# Polar Anchors on an Aromatic Surface: Designing a Minibinder against an Lcl C-Terminal Domain

The target is the Lcl C-terminal domain-containing protein from Chromatiaceae, and the binder is a 63-residue minibinder that meets it mainly through two helices. The site poses a mixed chemical problem. Much of the target surface is aromatic or apolar: W81, V84, F137, F148, L151, Y164, P166, Y169, Y171 and F172 all lie within reach. Charged residues, E89, R150 and K158, are scattered among them, and the tyrosines and exposed backbone can form hydrogen bonds. A binder must therefore cover greasy surface without leaving these polar groups unanswered.

In the starting design, helix 1 of the binder places L5, F9, M16, F19 and F23 along this surface. Helix 2 adds L39, F42, F53 and I60, together with charged residues such as E36, D43 and K57. All structures and binding outcomes described here come from a structure prediction model; none is an experimental measurement.

Target sequence: MPLRSRTLTMGTCLALSLLVTGGAGAQTERPCEHDARASGTAERFVDLGDGTLLDKARGLEWKRCSEGQEWVADAGTCRGWAAVYNWPEALAYAEEVRFAGHQDWRVPTREELHSIVVPGCTAPAIDLGQFPATPAFAYWSATPFEYFDRLAWAVYFKSGETGYSPRDYGYFHVRLVRDAQESGTSGEGDRQP

Starting binder sequence: DEEELDEIFKDQEELMKEFAKEFNAALAAGDKEGMEEALEKFDKQAERKKEQFEKMKELIKRL

Predicted starting complex, target first:
């Protein structure tokens, strides 16, 4: 028997997941806003009132708006267009973000980012009640593609599928996350030298 | 405007689809040279569209 390849059985769900041509057809999209299909998110997330959500299932804190948008507290929504970044720009940008009294915002891992996909919602595949004004397009994860160093993982929020794309020329949106802290914690002691 | 941004996003999606098709075929075959060739082809195509992608970033800043 010939030697089998160790590198090729990797699920390449990417082939089909980054590509949905948007038709101008009648009502083919089913976004979710306070929808029964997304009902589980109401218990998972706690609105902290400052443009962030505590994610109790994962011990994370998410920014509610995509980067480039502005949180509008009075309206409980995000305004403006989400910016786009290539992968190195996304990682560098996250290091600079200060929001809601925190400085440890980061680009989520592939698994973290996929965890906010809501099955049964499309265009976008997310609970818009928790993440308002989310574009139905690709978002970077911080996870490099292990088998080829010029690619990184992303999630396509039109369908909720994961895939990988070229780091330098894929211009995608970013949603930031941080590790949640115990209640009553300030940010003053959590930075490492 | 929004229609122009939508067109640019669609152009990027089509470019990514072509890349994914060629790269996945090479990956399934264990063809490392084919994977590099798909990426090089993508890089050339992205460079030709560089002004369009920079325009996308500028349009978003104004909105």
């Amino acid at each position: 028997m010939p030697l089998r390849s160790r590198t090729l059985t990797m699920g390449t769900c990417l082939a089909l997941s980054l590509l949905v041509t948007g038709g101008a057809g009648a009502q083919t999209e089913r976004p979710c806003e306070h929808d029964a299909r997304a009902s589980g998110t109401a218990e998972r997330f706690v609105d902290l009132g400052d443009g962030t959500l505590l994610d109790k299932a994962r011990g994370l804190e998410w920014k509610r708006c995509s980067e480039g948008q502005e949180w509008v507290a009075d309206a409980g929504t995000c305004r403006g267009w989400a910016a786009v970044y290539n992968w190195p720009e996304a990682l560098a940008y996250a290091e600079e973000v200060r929001f809601a009294g925190h400085q440890d915002w980061r680009v989520p891992t592939r698994e973290e980012l996929h965890s906010i996909v809501v099955p049964g919602c499309t265009a976008p595949a997310i609970d818009l009640g928790q993440f308002p004004a989310t574009p139905a397009f690709a978002y970077w994860s911080a996870t490099p593609f292990e088998y080829f160093d010029r690619l990184a993982w992303a999630v396509y929020f039109k369908s909720g599928e994961t895939g990988y794309s070229p780091r330098d020329y894929g211009y995608f949106h970013v949603r930031l996350v941080r590790d949640a802290q115990e209640s009553g914690t300030s940010g003053e002691g959590d930075r490492q030298p | 405007d929004e229609e122009e941004l939508d067109e640019i996003f669609k152009d990027q999606e089509e470019l990514m689809k072509e890349f994914a098709k060629e790269f996945n075929a090479a990956l399934a075959a264990g063809d490392k040279e084919g994977m590099e060739e798909a990426l090089e082809k993508f890089d050339k195509q992205a460079e030709r569209k560089k002004e369009q992608f920079e325009k996308m970033k500028e349009l978003i800043k104004r909105l």

Each mutant below is compared with the reference, meaning the best design so far. The starting design is the first reference.

## 1. E14K + K49I

The mutant E14K + K49I is a poorer predicted binder than the reference, which stays unchanged. Neither binder position, E14 on helix 1 or K49 on helix 2, has a lasting contact with the target, and neither replacement makes one. The recorded shifts lie elsewhere: binder F53 reaches target V84, while M16 loses S165 and K57 loses Y171. These small rearrangements do not clearly explain the loss. K49I does exchange a charged side chain for an apolar one that finds no partner on the target.

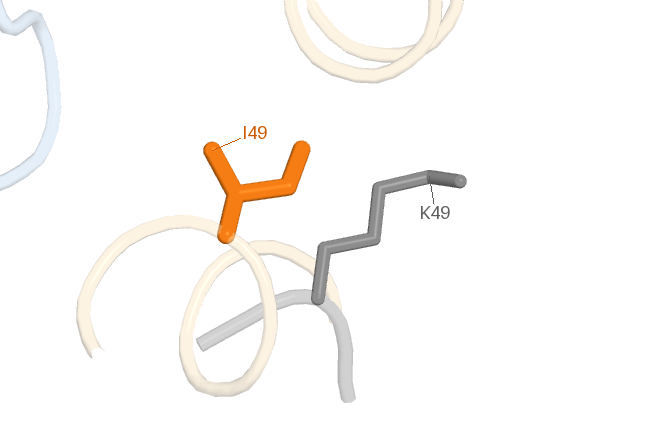
Close-up of K49I, with the old side chain in gray and the new one in orange; target residues would be blue, but none is close enough to be drawn. Only one of the repeated predictions is pictured each time, with dashes for its possible hydrogen bonds; a bond that most other predictions lack is treated as absent in the text.

## 2. L5V + D6K

Combining L5V with D6K gives a predicted gain, and both mutations are carried into the new reference. The two residues sit near the start of helix 1, beside the target's W81. V5 keeps the contact with W81 that L5 had, despite being smaller. D6 touches nothing on the target, whereas K6 lies against W81. A likely contribution is the long, partly apolar lysine chain, which can cover an indole ring better than a short aspartate can. Binder M56 loses its contact with V84, but this does not prevent the overall gain.

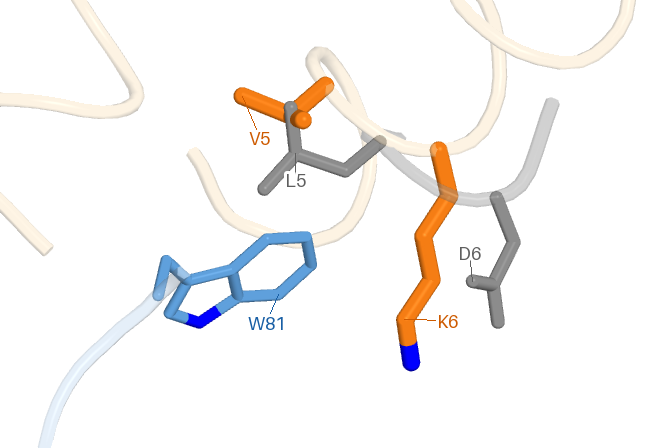
Close-up of L5V and D6K beside target W81.

## 3. N24S + E36K + F42H

The mutant N24S + E36K + F42H is a better predicted binder, so it becomes the reference. The gain comes despite visible losses. N24 hydrogen-bonds to target Y164, while S24 makes only slight contact with it. E36 touches F148 and forms a salt bridge with R150; K36 does neither, although binder D43 still pairs with R150. H42 retains the contacts of F42 with P166 and Y169, perhaps because histidine is also aromatic. Elsewhere, F9 gains W81, Q12 gains F137 and M16 gains Y156, while M56 loses Y171. The contacts do not show which mutation drives the improvement.

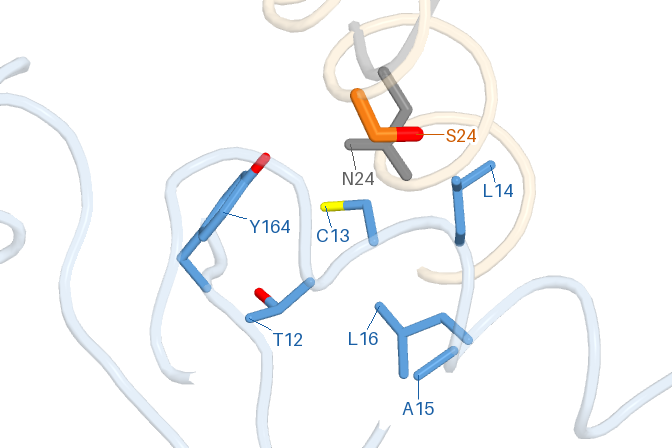
Close-up of N24S, with target residues T12, C13, L14, A15, L16 and Y164.

## 4. F23Y + H42N

F23Y + H42N is computed to be strongly unfavorable, and the reference is kept. In the reference, F23 on helix 1 nestles among the target's F148, L151 and Y164, while H42 on helix 2 touches P166 and Y169. For the mutant, the model settles on no reliable placement, so its new contacts cannot be read. One plausible cause is the hydroxyl group that tyrosine brings into a largely apolar neighborhood. H42N also removes an aromatic ring, and the two effects cannot be separated.

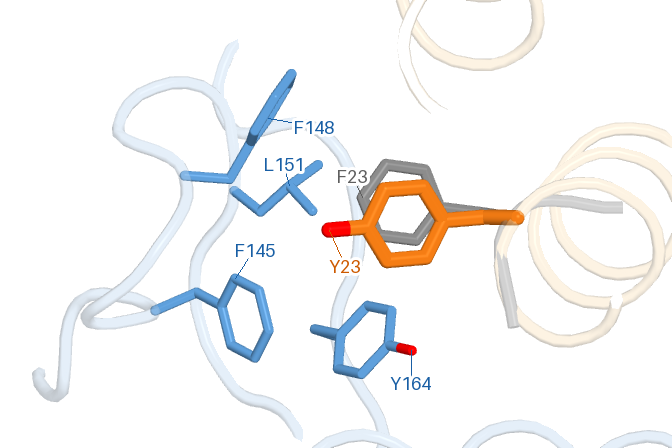
Close-up of F23Y laid onto the earlier design's pose, with target residues F145, F148, L151 and Y164.

## 5. F9M + F19W

A predicted loss follows from F9M + F19W, and neither mutation is retained. F9 spans the target's W81, V84, F137 and H173, but M9 keeps only F137. W19 behaves differently: it holds on to L151 and P166 and adds Y164 and S165. More contact at position 19 therefore does not bring a better prediction. Away from the mutations, Q12 loses F137, M16 loses Y156 and E54 loses its hydrogen bond to Y171. The larger tryptophan may disturb the neighboring fit, but F9M changes at the same time, so the cause stays open.

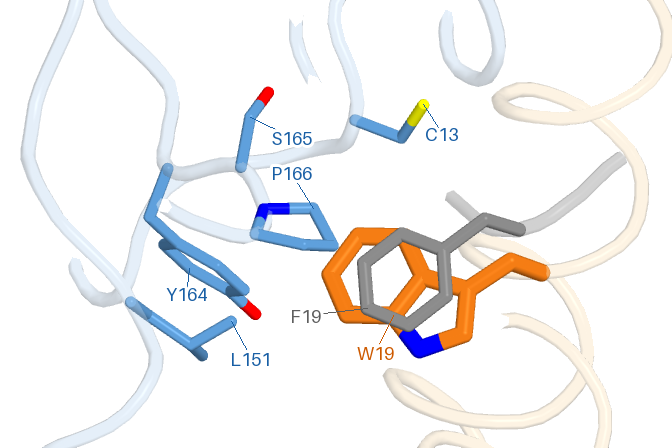
Close-up of F19W, with target residues C13, L151, Y164, S165 and P166.

## 6. F19Y + L39G + A46E + L63F

The four-fold mutant F19Y + L39G + A46E + L63F is predicted to be highly deleterious, and the reference stands. Before mutation, F19 touches the target's L151 and P166, L39 touches F148, R150 and P166, A46 lies against Y169, and L63 meets W81. No trustworthy arrangement of the mutant is obtained, so the fate of these contacts is unknown. L39G is a reasonable suspect, because glycine removes the apolar side chain and tends to loosen a helix. The other three mutations may contribute as well.

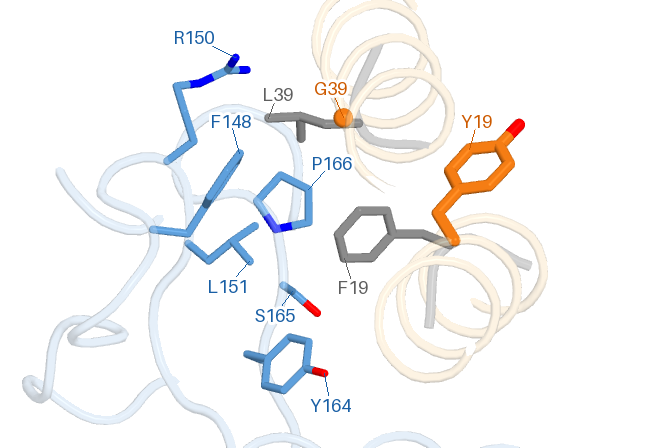
Close-up of L39G and F19Y laid onto the earlier design's pose, with target residues F148, R150, L151, Y164, S165 and P166.

## 7. E47A + K57S

E47A + K57S brings a large predicted loss, leaving the reference in place. Both residues belong to the polar side of helix 2. E47 hydrogen-bonds to target Y169, and A47 makes no lasting contact. K57 forms a salt bridge with target E89 and lies against Y171, whereas S57 only grazes V84. M56 gains V84, and E54 is no longer near the like charge of E89, but E13 loses F137. The probable reason is the loss of polar partners: serine is short and uncharged, so it cannot replace lysine opposite E89.

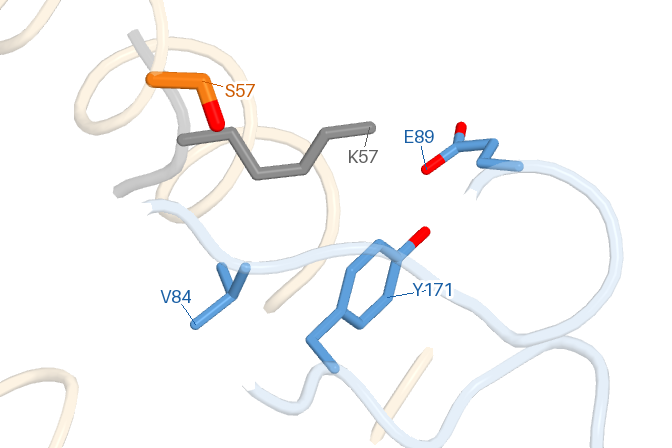
Close-up of K57S, with target residues V84, E89 and Y171.

## 8. V5F + F23L + E47K

The mutant V5F + F23L + E47K is a far poorer predicted binder, and the reference does not change. V5 sits against the target's W81, F23 lies among F148, L151 and Y164, and E47 hydrogen-bonds to Y169. The model gives no dependable position for the altered binder. Leucine at position 23 stays apolar but lacks an aromatic ring, which may matter beside F148 and Y164. E47K also reverses a charge, so the result cannot be assigned to F23L alone.

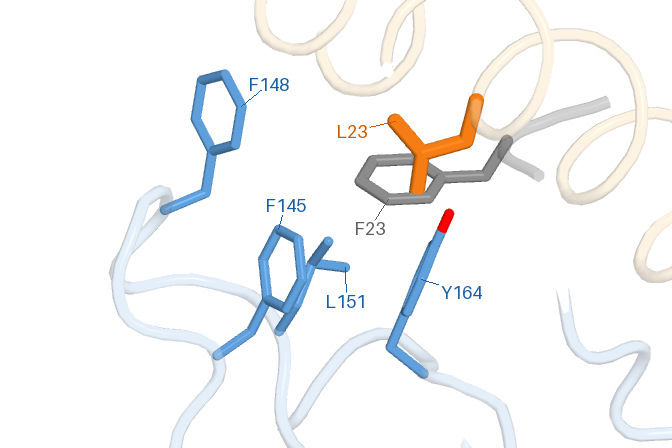
Close-up of F23L, with target residues F145, F148, L151 and Y164.

## 9. E13Y + F53L

With E13Y + F53L, the change is computed to be severely unfavorable, and the reference is retained. E13 has several roles on helix 1: it touches target F137, hydrogen-bonds to Y156 and pairs with the positive charge of K158. F53, on helix 2, lies against Y171. The mutant has no well-defined predicted interface to compare. Still, tyrosine is normally uncharged and cannot form the salt bridge to K158, which offers a sensible partial explanation. The contribution of F53L remains unknown.

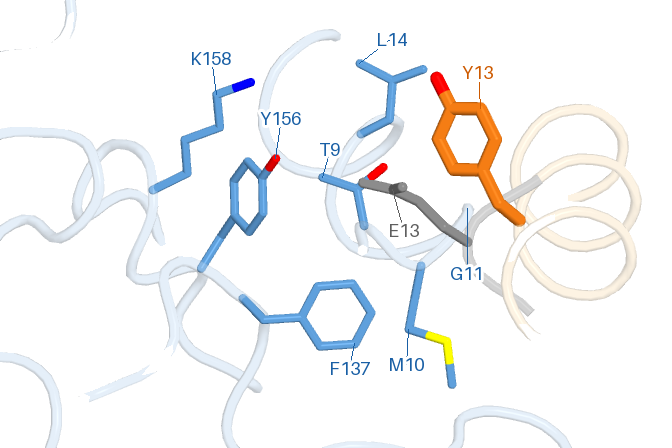
Close-up of E13Y, with target residues T9, M10, G11, L14, F137, Y156 and K158.

## 10. Q12L + H42Y + K57N

Q12L + H42Y + K57N is predicted to be deleterious, so none of its mutations is carried forward. L12 still touches the target's F137 and Y171 but gives up the hydrogen bond that Q12 makes to the backbone of Y171. Y42 keeps P166 and Y169 and adds a hydrogen bond to the backbone of Y169. N57 exchanges the E89 salt bridge and the Y171 contact for A83 and a hydrogen bond to the backbone of V84. Nearby, M56 gains V84, while E54 loses its hydrogen bond to Y171 and moves away from E89. The new contacts do not compensate in the prediction, perhaps because neutral asparagine leaves E89 without its charged partner.

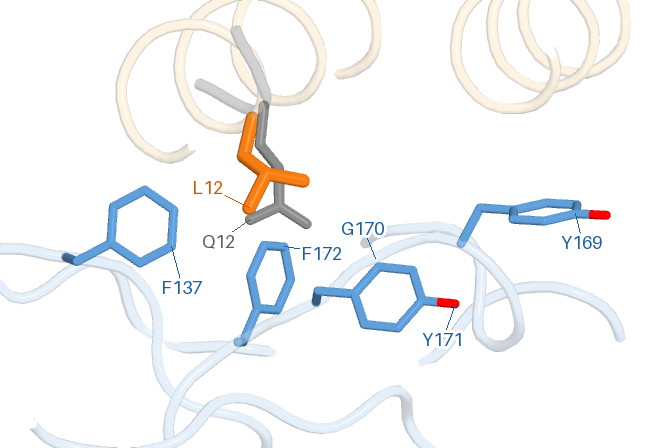
Close-up of Q12L, with target residues F137, Y169, G170, Y171 and F172.

## 11. Q12E + M35K + E54D + I60L

The combination Q12E + M35K + E54D + I60L produces a large predicted loss, and the reference remains. Beforehand, Q12 touches target F137 and Y171 and hydrogen-bonds to the backbone of Y171. M35 lies against F148, E54 hydrogen-bonds to Y171, and I60 covers W81 and V84. The mutant's placement is too uncertain for any of these contacts to be followed. M35K may be costly because it puts a positive charge where an apolar side chain meets F148. With four mutations together, this is only one possibility.

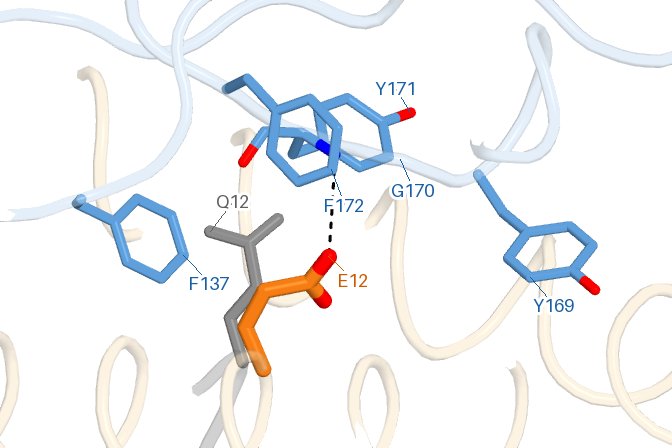
Close-up of Q12E, with target residues F137, Y169, G170, Y171 and F172.

## 12. V5I + M35S

V5I + M35S is a poorer predicted binder than the reference, which is kept. Both replacements preserve the direct contacts: I5 still touches target W81, and S35 still touches F148. The differences appear around them. F19 gains Y164 and K57 gains V84, but F9 loses W81, and L39 loses both F148 and P166. Serine is smaller and more polar than methionine, so it may support the apolar contacts near F148 less well. V5I could also play a part.

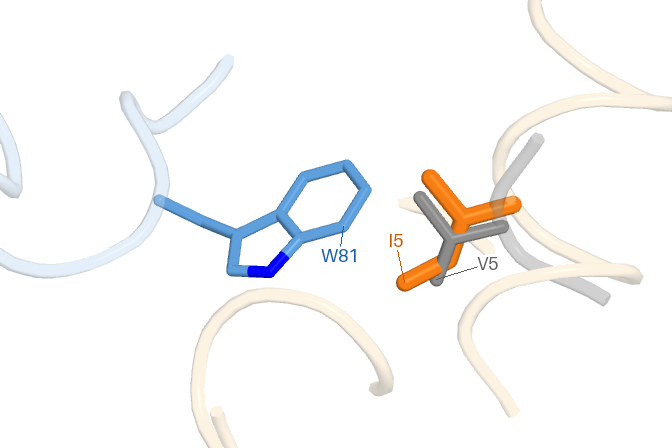
Close-up of V5I beside target W81.

## 13. F19Y + F23W + H42W + I60N

The outcome for F19Y + F23W + H42W + I60N is a large predicted loss, and the reference is unchanged. F19 and F23 cover the target's L151 and its neighbors, H42 touches P166 and Y169, and I60 lies against W81 and V84. The model cannot place the mutant with confidence. I60N offers one likely difficulty, since it introduces a polar amide where the reference has an apolar contact. The aromatic substitutions change size or polarity too, and their separate effects are hidden.

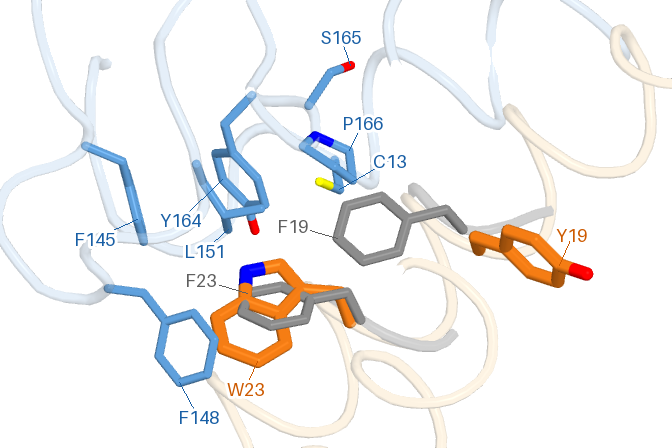
Close-up of F23W and F19Y laid onto the earlier design's pose, with target residues C13, F145, F148, L151, Y164, S165 and P166.

## 14. M16L + E47L + E54Y

M16L + E47L + E54Y is computed to be unfavorable, and the reference persists. L16 keeps the target's F172 but loses Y156. L47 and Y54 make no lasting contact, so the hydrogen bonds from E47 to Y169 and from E54 to Y171 both disappear. E54Y also removes a negative charge near E89, yet that relief does not rescue the prediction. F9 loses W81 and Q12 loses F137. The missing hydrogen bonds are a plausible reason for the poorer result.

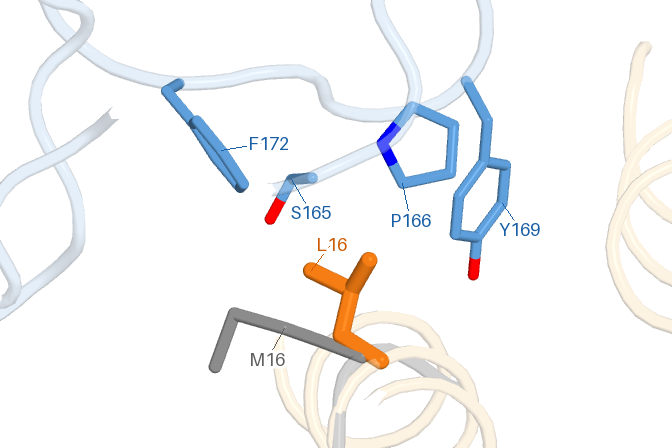
Close-up of M16L, with the old binder laid onto the new pose and target residues S165, P166, Y169 and F172.

## 15. E2D + E47V + F53A

For E2D + E47V + F53A, the model gives a predicted loss, and the reference is preserved. D2 still touches target W81, but V47 loses the hydrogen bond to Y169. A53 retains some contact with Y171, while K49 gains Y169 and M56 gains V84. The largest shift is at the unmutated Q12, which loses F137, Y171 and its hydrogen bond to the Y171 backbone. Alanine offers far less surface than phenylalanine, so F53A may weaken the fit around Y171, although E47V changes alongside it.

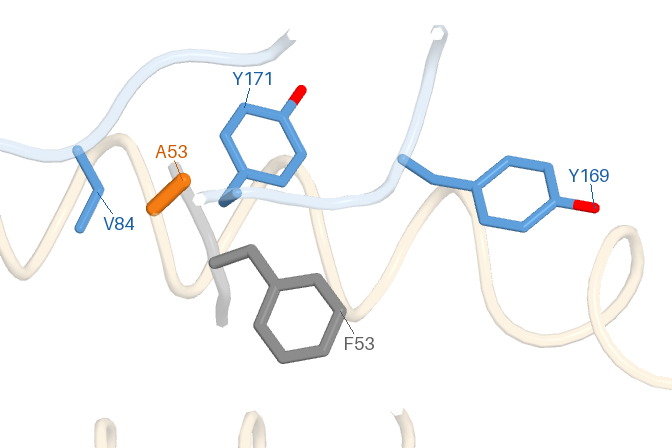
Close-up of F53A, with target residues V84, Y169 and Y171.

## 16. F9Q + M16F + K17M + A20Y

The mutant F9Q + M16F + K17M + A20Y is a better predicted binder, and all four mutations enter the reference. Q9 keeps only F137 from the wider set of contacts made by F9. The other three positions gain. F16 touches F137, A138, Y156 and F172, whereas M16 reaches only the last two. M17 lies against Y156, which K17 scarcely meets, and Y20 covers G163 and Y164, where A20 has no lasting contact. The added apolar and aromatic surface on helix 1 probably suits this part of the target, though the contribution of each mutation is unresolved.

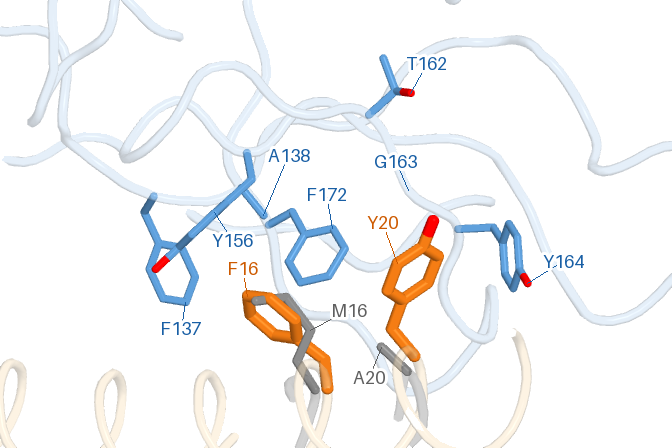
Close-up of M16F and A20Y, with target residues F137, A138, Y156, T162, G163, Y164 and F172.

## 17. F16V + D43E

F16V + D43E is predicted to be neutral, and the reference is left as it is. V16 keeps F172 but loses F137, A138 and Y156. E43 preserves what D43 does, pairing with target R150 and touching Y169, as expected for a side chain of the same charge. K57 gains V84, while E13 loses its salt bridge with K158 and H42 loses Y169. The contacts alone would suggest a poorer design, so they do not explain why the prediction barely moves.

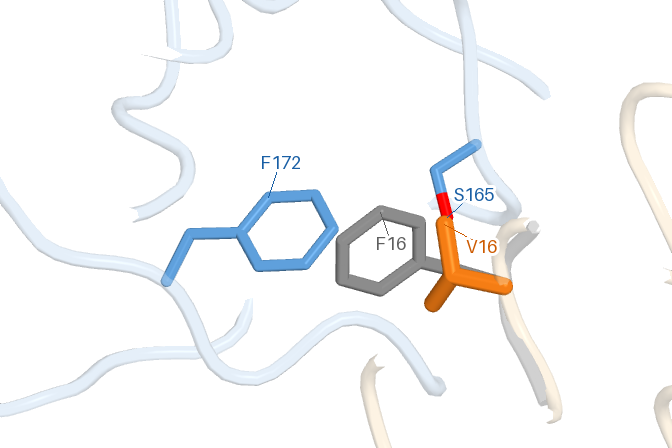
Close-up of F16V, with the old binder laid onto the new pose and target residues S165 and F172.

## 18. Q12F + F23Y + S24E + H42F

Q12F + F23Y + S24E + H42F is a much poorer predicted binder, and the reference holds. F12 touches the target's F137, G170, Y171 and F172 but lacks the hydrogen bond from Q12 to the Y171 backbone. Y23 loses F148 while keeping L151 and Y164. E24 gains a hydrogen bond to Y164, and F42 retains P166 and Y169. F16 exchanges F137 for S165, and E13 loses both its hydrogen bond to Y156 and its salt bridge with K158. Extra aromatic contact apparently does not make up for the lost polar interactions.

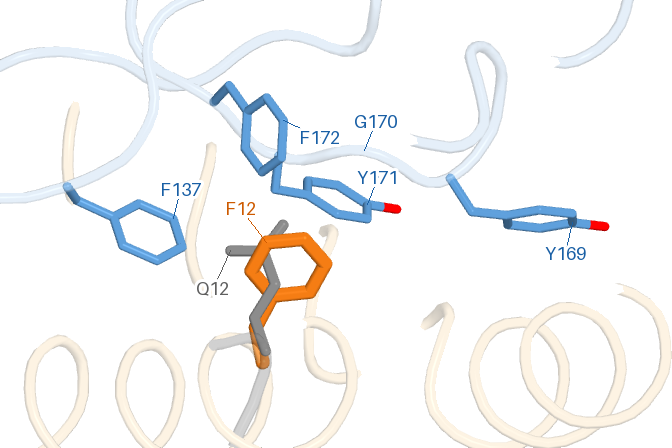
Close-up of Q12F, with target residues F137, Y169, G170, Y171 and F172.

## The best design

The best design overall is the mutant from section 16. Relative to the start it carries L5V + D6K + F9Q + M16F + K17M + A20Y + N24S + E36K + F42H. It shows a large predicted gain over the starting design, and the model places its interface with confidence.

Final binder sequence: DEEEVKEIQKDQEELFMEFYKEFSAALAAGDKEGMKEALEKHDKQAERKKEQFEKMKELIKRL

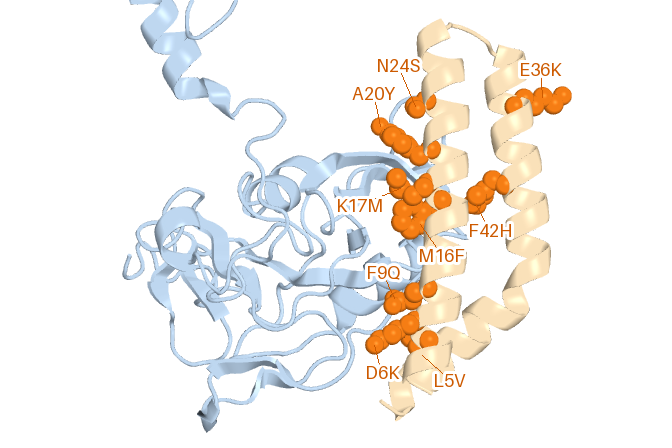
The whole final complex, with the target in pale blue, the binder in pale orange and the side chains that differ from the start as orange spheres.

## What this target wants from a binder

The predictions favor a helix 1 that is apolar and aromatic where it meets the target's strands. F19 and F23 serve the region around L151 and Y164, and F23 also reaches F148. Every replacement tried at these two positions, including tyrosine and tryptophan at both, belongs to a losing mutant. Y20 and M17 extend this surface toward Y164 and Y156. Position 16 seems more tolerant: phenylalanine arrives with a gain, yet valine appears in a neutral mutant. Near W81, the favored set is small and mixed, with V5, K6, I60 and L63.

Polar anchors matter as well. The predictions favor an acid at E13 for Y156 and K158, glutamine at Q12 for the Y171 backbone, lysine at K57 for E89, and an acid at position 43 for R150. E47, facing Y169, is best left alone, since alanine, lysine, leucine and valine all occur in losing mutants. H42 serves P166 and Y169; it enters with a gain, and none of its replacements accompanies one. F53 is the favored partner for Y171, ahead of leucine or alanine.

What to avoid, then, is trading these anchors for apolar bulk, shortening K57, or putting polar or charged groups at M35 and I60. More contact is not a reliable guide by itself, as F19W and Q12F show. Every mutant here combines at least two mutations, so these preferences are patterns across combinations, not isolated effects, and whether any of the designs binds in reality remains unknown.